Q: What is the target?

A: It is the autoproteolytic subunit of the error-prone translesion DNA polymerase V from a Neisseriales bacterium, possibly just one domain of it.

Q: Here are the sequences.

Target: MSKHQIFELTSKRIYLPLAESKITAGFPTPVTEYNEERLDINDIVATNPHATFYVRVSGSSMIDANIKDGDILVVDKSLEARHNDIVIAVVDGEFTVKTLYHKDGTIKLMPANPEFPEIVLQNEQELNIWGVVSYTIHKNR

Starting minibinder: MEIKLDDLEFFFASAELRLEFVRSARAVFKRQLDKALASDDDSPENQEYKDYLRSFLALFEANIEAAERELAQ

Here is the predicted structure of the unmutated complex.
Amino acid sequence: MSKHQIFELTSKRIYLPLAESKITAGFPTPVTEYNEERLDINDIVATNPHATFYVRVSGSSMIDANIKDGDILVVDKSLEARHNDIVIAVVDGEFTVKTLYHKDGTIKLMPANPEFPEIVLQNEQELNIWGVVSYTIHKNR
Amino acid sequence: MEIKLDDLEFFFASAELRLEFVRSARAVFKRQLDKALASDDDSPENQEYKDYLRSFLALFEANIEAAERELAQ
Repeated sequence: MSKHQIFELTSKRIYLPLAESKITAGFPTPVTEYNEERLDINDIVATNPHATFYVRVSGSSMIDANIKDGDILVVDKSLEARHNDIVIAVVDGEFTVKTLYHKDGTIKLMPANPEFPEIVLQNEQELNIWGVVSYTIHKNR
Repeated sequence: MEIKLDDLEFFFASAELRLEFVRSARAVFKRQLDKALASDDDSPENQEYKDYLRSFLALFEANIEAAERELAQ
């Protein structure tokens, strides 16, 4: 039985300075504009906050899409899913993260890992797309 | 080939969004349970599937009640 847990995040806003210059590999670039404006990361990743939620992933079915065990996905329920979007979907009562294949009248859910099977939807199966993954947050340390 | 099971943890910024999500999930799982109950499939596998759906429906009901209490305050 799959474990799915539902949590509520804090609503506290945290604003941090945003640098206005690029950092080029091998050469530090000085800040080209002094900017006192600040950024809460949710302003970047949750542009429609009333339709955005976060999902922590366990497992490896999407490794070739750079979604690794322990990553947090930012999911926007308001987006219409398109061919090649990464989606949160429910198939036969199971939540899953897959790439949507929607082309030439064919709908299937593709893993990003050759060790996992595709899910080819039949006429009797219900597909419910719960949102489009817009960001992956990966902790390097 | 062994199929690995992905576990997902869902996080919501508000009780309103959580309630909307869980109500929608309840509707989907209830339709699946109704379909499984109408089936002629009496196998142990189908019984396990129905029990799986029932356990999630119980989880969703608990989360709906919790979110409704939060929003009432």

Where is the site?

A: The binder pairs a strand with the target's Tyr54 to Arg56 and lays two helices over a neighboring surface that includes target Phe53, Phe95 and Trp130. All structures are computed, and every verdict on binding comes from a predicted interface score, with nothing measured. Each candidate is compared with the parent, the best design so far, and its mutations carry forward only if it wins.

Q: Take Y52F. In the binder's second helix, Tyr52 touches target Met1 and hydrogen-bonds to the backbone of target Gly93.

A: It is predicted to impair binding, and no reliable pose emerges. Phenylalanine lacks the hydroxyl, so that bond may matter in this parent.

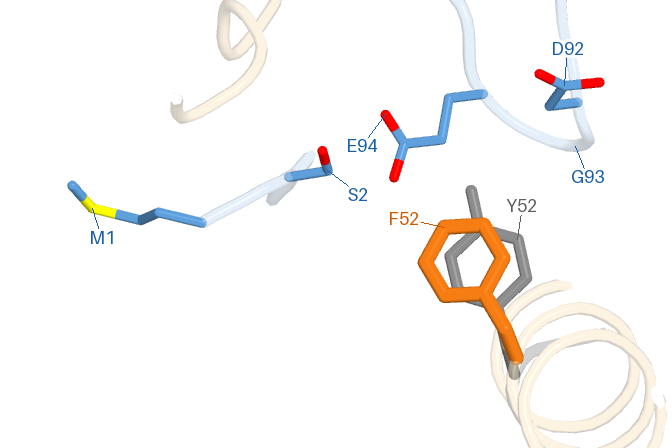
Y52F near target Met1 and Gly93, with the old side chain gray, the new one orange and target residues blue. Throughout, dashed lines are the polar contacts of just the one model drawn; only those that persist from model to model count as bonds in the text.

Q: What about D6S+Y49F? Binder loop residue Asp6 hydrogen-bonds to target Ser61, and Tyr49, in the second helix, to the backbone of target Asp92.

A: The pair is predicted to destabilize the complex, leaving its arrangement uncertain. Both mutations alter hydrogen-bonding groups, and either could be responsible.

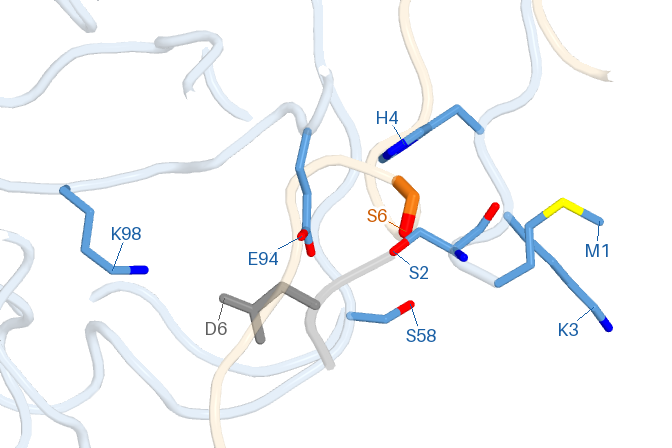
D6S, with the variant laid onto the parent's pose, near target Lys3, Ser58 and Glu94.

Q: And D6S+A13P? Besides changing Asp6, this replaces Ala13, a binder loop residue that grazes target Leu9 and Ser11.

A: It is predicted to be tolerated, with no real gain. Ser6 makes only faint contacts, while Pro13 rests on target Phe53. This casts suspicion on Y49F in the previous candidate, though proline could be offsetting a loss here.

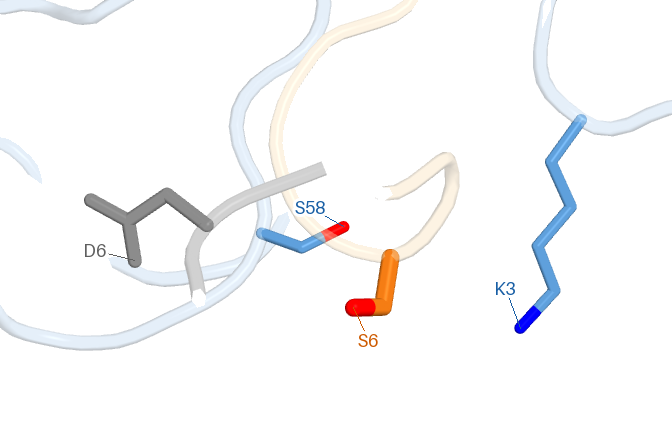
D6S, with the old binder laid onto the new pose, beside target Lys3 and Ser58.

Q: How does F11M+F12V fare? Binder strand residue Phe11 lies against target Phe7, Leu9, Tyr54 and Arg56; Phe12, just beyond it, contacts target Ile6 and Phe53.

A: It is inferior by the score and cannot be placed with confidence. Removing adjacent aromatic rings may cost too much nonpolar contact.

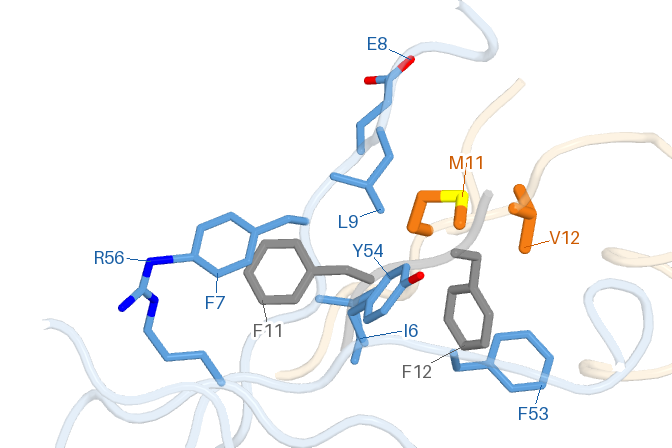
F11M+F12V among target Ile6, Phe7, Phe53, Tyr54 and Arg56.

Q: Consider A13P+Q32L. Ala13 has only glancing contacts, and Gln32, in the binder's first helix, leans on target Asp92.

A: This is predicted to improve binding and becomes the parent. Pro13 again meets target Phe53, while Leu32 only brushes target Asp92 and Gly93, and binder Tyr49 loses its hydrogen bond. Proline may stiffen the loop while covering the aromatic ring, but neither mutation is tested alone.

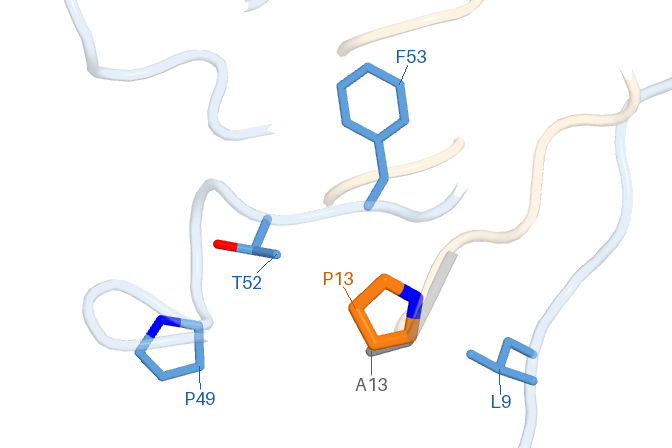
A13P near target Leu9, Pro49, Thr52 and Phe53.

Q: What comes of D7G+A25N? Binder loop residue Asp7 shares a backbone hydrogen bond with target Ser58, and Ala25, in the first helix, touches target Trp130.

A: Together they are predicted to stabilize the complex, and both are kept. Gly7 makes little contact, but Asn25 reaches target Phe95 and hydrogen-bonds to Trp130. Binder Val28 and Phe29 gain contacts, and binder Arg31 forms a salt bridge with target Glu126. A better seated helix or a more flexible loop could account for the gain.

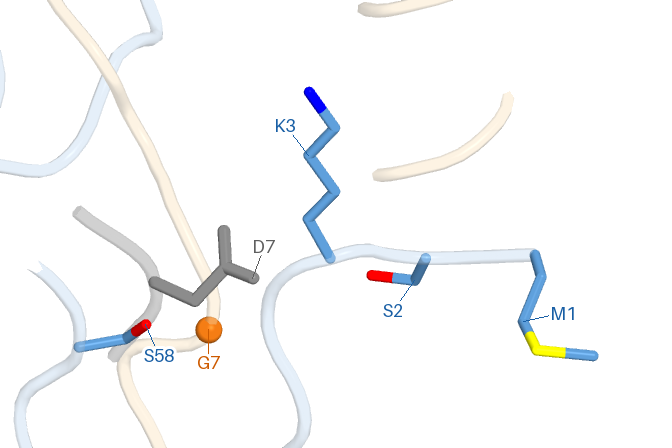
D7G near target Met1, Ser2, Lys3 and Ser58.

Q: Does F11I matter? Phe11 pairs its backbone with target Tyr54 and spreads its ring over the surrounding side chains.

A: It is predicted to be harmless, without being helpful. Ile11 keeps the backbone bond and the packing against target Tyr54 but gives up the rest, suggesting that the ring is dispensable.

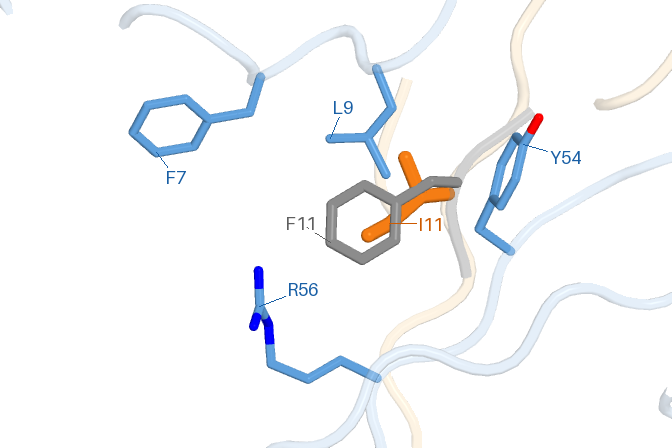
F11I beside target Phe7, Leu9, Tyr54 and Arg56.

Q: And F60Y? Phe60, in the binder's second helix, sits against target Phe95.

A: That is predicted to be harmful. Tyr60 hydrogen-bonds to target His4 in place of the Phe95 contact, and binder Leu5, Asn25 and Phe29 each lose an interaction. The hydroxyl may draw the ring away from a nonpolar cluster.

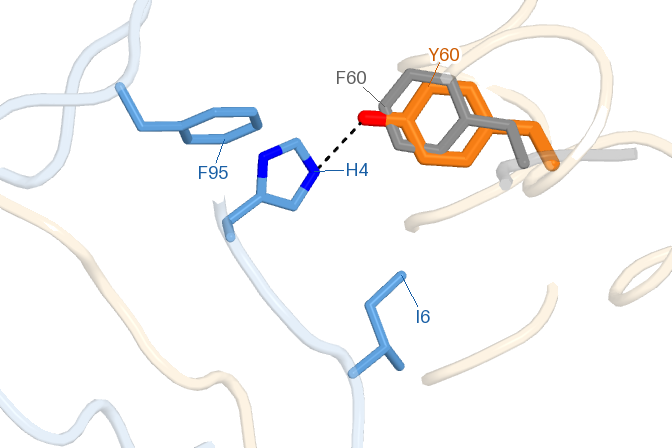
F60Y with target His4, Ile6 and Phe95.

Q: What about L5F+Y52F? Leu5, on the binder's first strand, contacts target His4 and Phe95, while Tyr52 still bonds to target Gly93.

A: The combination is predicted to be severely damaging, with no dependable pose. A ring may crowd position 5, but Y52F has already lost on its own, so the blame cannot be assigned.

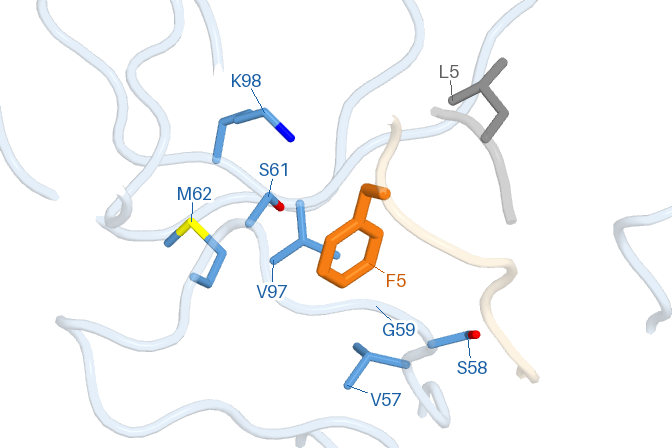
L5F, with the variant laid onto the parent's pose, near target Val57, Ser58, Met62 and Val97.

Q: How about E9R+F11M? Binder strand residue Glu9 forms a salt bridge and a backbone bond with target Arg56, and Phe11 pairs with target Tyr54.

A: Predicted binding is about unchanged. The salt bridge goes, yet both backbone bonds survive, and Met11 contacts target Tyr54, Val55, Arg56 and Ile72. Strand pairing seems to matter more than these side chains, which makes F12V the likelier problem in F11M+F12V.

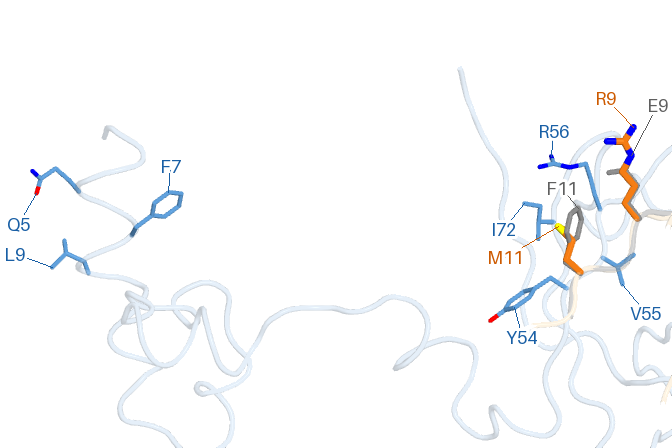
E9R+F11M around target Tyr54, Val55, Arg56 and Ile72.

Q: Take F56R. Phe56, in the binder's second helix, lies against target His4 and Phe95.

A: The candidate is superior by the score and takes over as parent. The new arginine just skims target Gly93 and Phe95. Binder Asp6 gains contact with target Glu94, while Asn25 loses its hydrogen bond. These contacts do not clearly explain the gain.

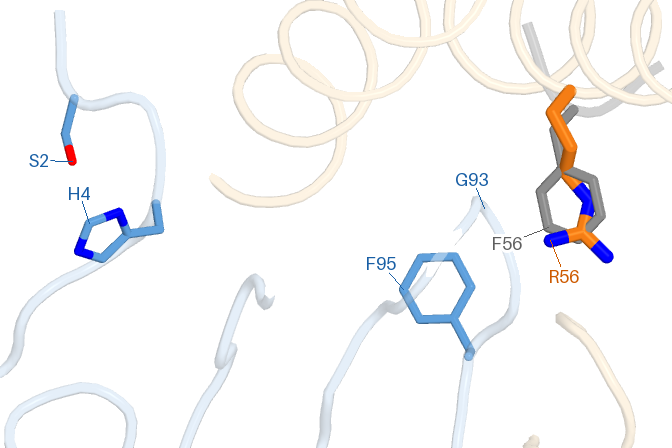
F56R near target Ser2, His4, Gly93 and Phe95.

Q: And L5W? Binder Leu5 now touches only target Phe95.

A: It is predicted to destabilize the complex greatly. Trp5 reaches target His4, Glu94 and Phe95, but the binder shifts and its Asp6 loses a hydrogen bond to the backbone of target Phe95. As with phenylalanine, the ring is probably too bulky, and extra contacts do not compensate.

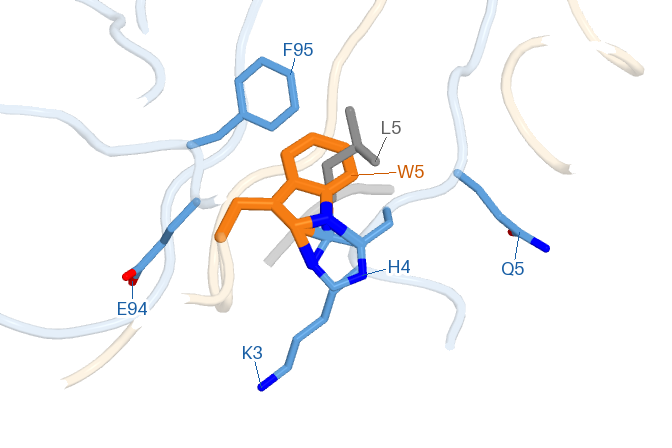
L5W, with the old binder laid onto the new pose, near target His4, Glu94 and Phe95.

Q: What happens with F12Y+R31E? Binder Phe12 rests on target Phe53, and Arg31, in the first helix, forms a salt bridge with target Glu126.

A: Binding is predicted to be badly impaired, and the pose is unresolved. Glutamate would face a like charge, and tyrosine adds a hydroxyl to a nonpolar contact; either or both could be at fault.

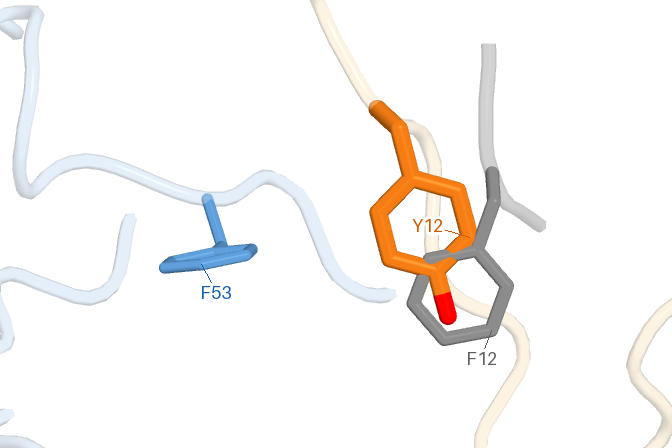
F12Y beside target Phe53.

Q: Consider F10L+F29M. Binder strand residue Phe10 contacts target Phe53, Val55, Ile88 and Phe95; Phe29, in the first helix, covers target Val90, Gly93 and Phe95.

A: This is far inferior by the score, with no trustworthy placement. Both replacements are hydrophobic, so the size and flat shape of one or both rings probably matter.

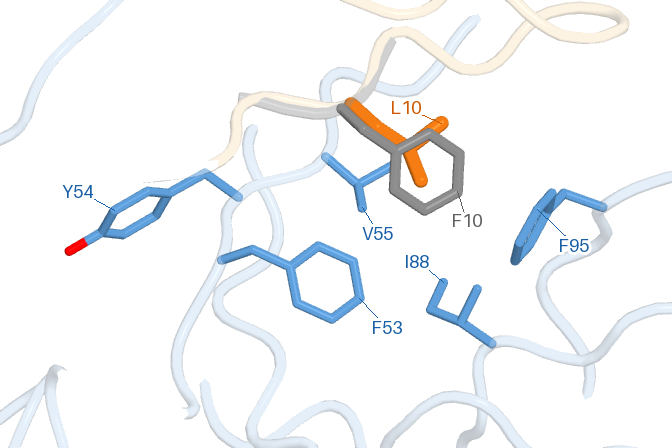
F10L among target Phe53, Val55, Ile88 and Phe95.

Q: What of E2S+L17F+Y52F? Binder Glu2 has no stable target contact, Leu17 in the first helix touches target Ala51 and Lys77, and Tyr52 bonds to target Gly93.

A: The trio is predicted to be advantageous and becomes the parent. Ser2 stays clear of the target, while Phe17 spreads across target His50 to Phe53 and Lys77. Binder Asn25 regains its bond to target Trp130. Phe52 still touches target Gly93, whose backbone now hydrogen-bonds to binder Arg56. Arginine may be standing in for the hydroxyl, help that the earlier Y52F candidates lack, though no single mutation can be credited.

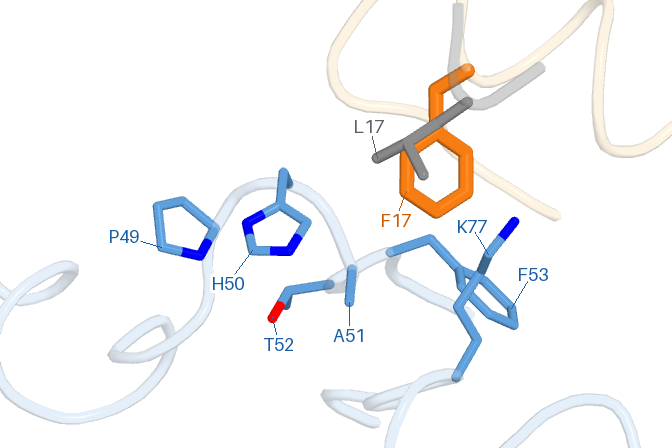
L17F against target His50, Ala51, Thr52, Phe53 and Lys77.

Q: And D6Q? Binder Asp6 contacts target Glu94 and hydrogen-bonds to the backbone of target Phe95.

A: It is predicted to be damaging. Gln6 bonds to target Glu94 instead, and binder Arg56 loses its bond to target Gly93. The longer side chain may fit this loop less well.

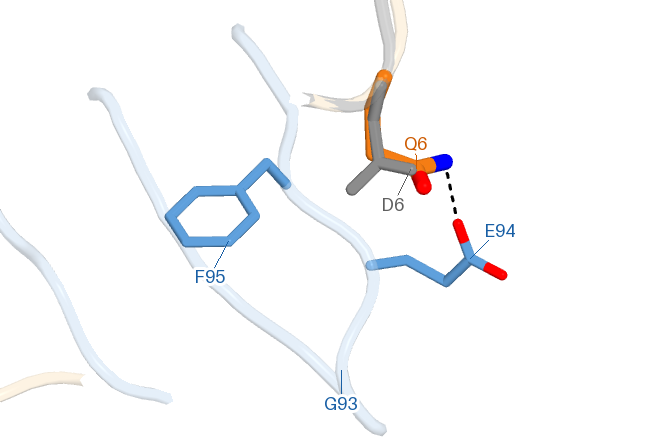
D6Q beside target Gly93, Glu94 and Phe95.

Q: Which design is best overall?

A: The one carrying E2S+D7G+A13P+L17F+A25N+Q32L+Y52F+F56R. It is far superior to the start by the score, with a confidently predicted interface.

Final sequence: MSIKLDGLEFFFPSAEFRLEFVRSNRAVFKRLLDKALASDDDSPENQEYKDFLRSRLALFEANIEAAERELAQ

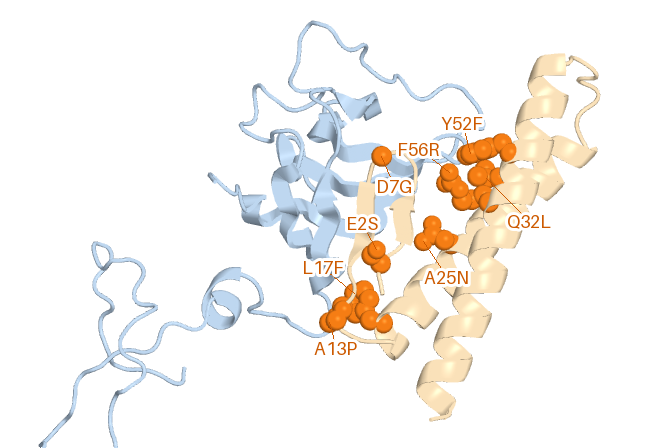
The final complex, with the target pale blue, the binder pale orange and side chains that differ from the start as orange spheres.

Q: What does this target want from a binder?

A: The predictions favor a strand paired with target Tyr54 and Arg56, with some freedom in the side chains at binder positions 9 and 11. They favor nonpolar cover over target Phe53 and Phe95: leucine at binder positions 5 and 8, phenylalanine at 10, 12, 17, 29 and 60, and proline at 13. Around that core, the best model has binder Asp6 and Arg56 bonding to the target backbone, Asn25 to target Trp130, and Arg31 to target Glu126. Many of these preferences rest on combined mutations.

The predictions discourage large rings at binder position 5, glutamine at 6, tyrosine at 60, and removing the Tyr52 hydroxyl without another partner for target Gly93. Less certainly, they also argue against shrinking the core phenylalanines or placing a negative charge opposite target Glu126.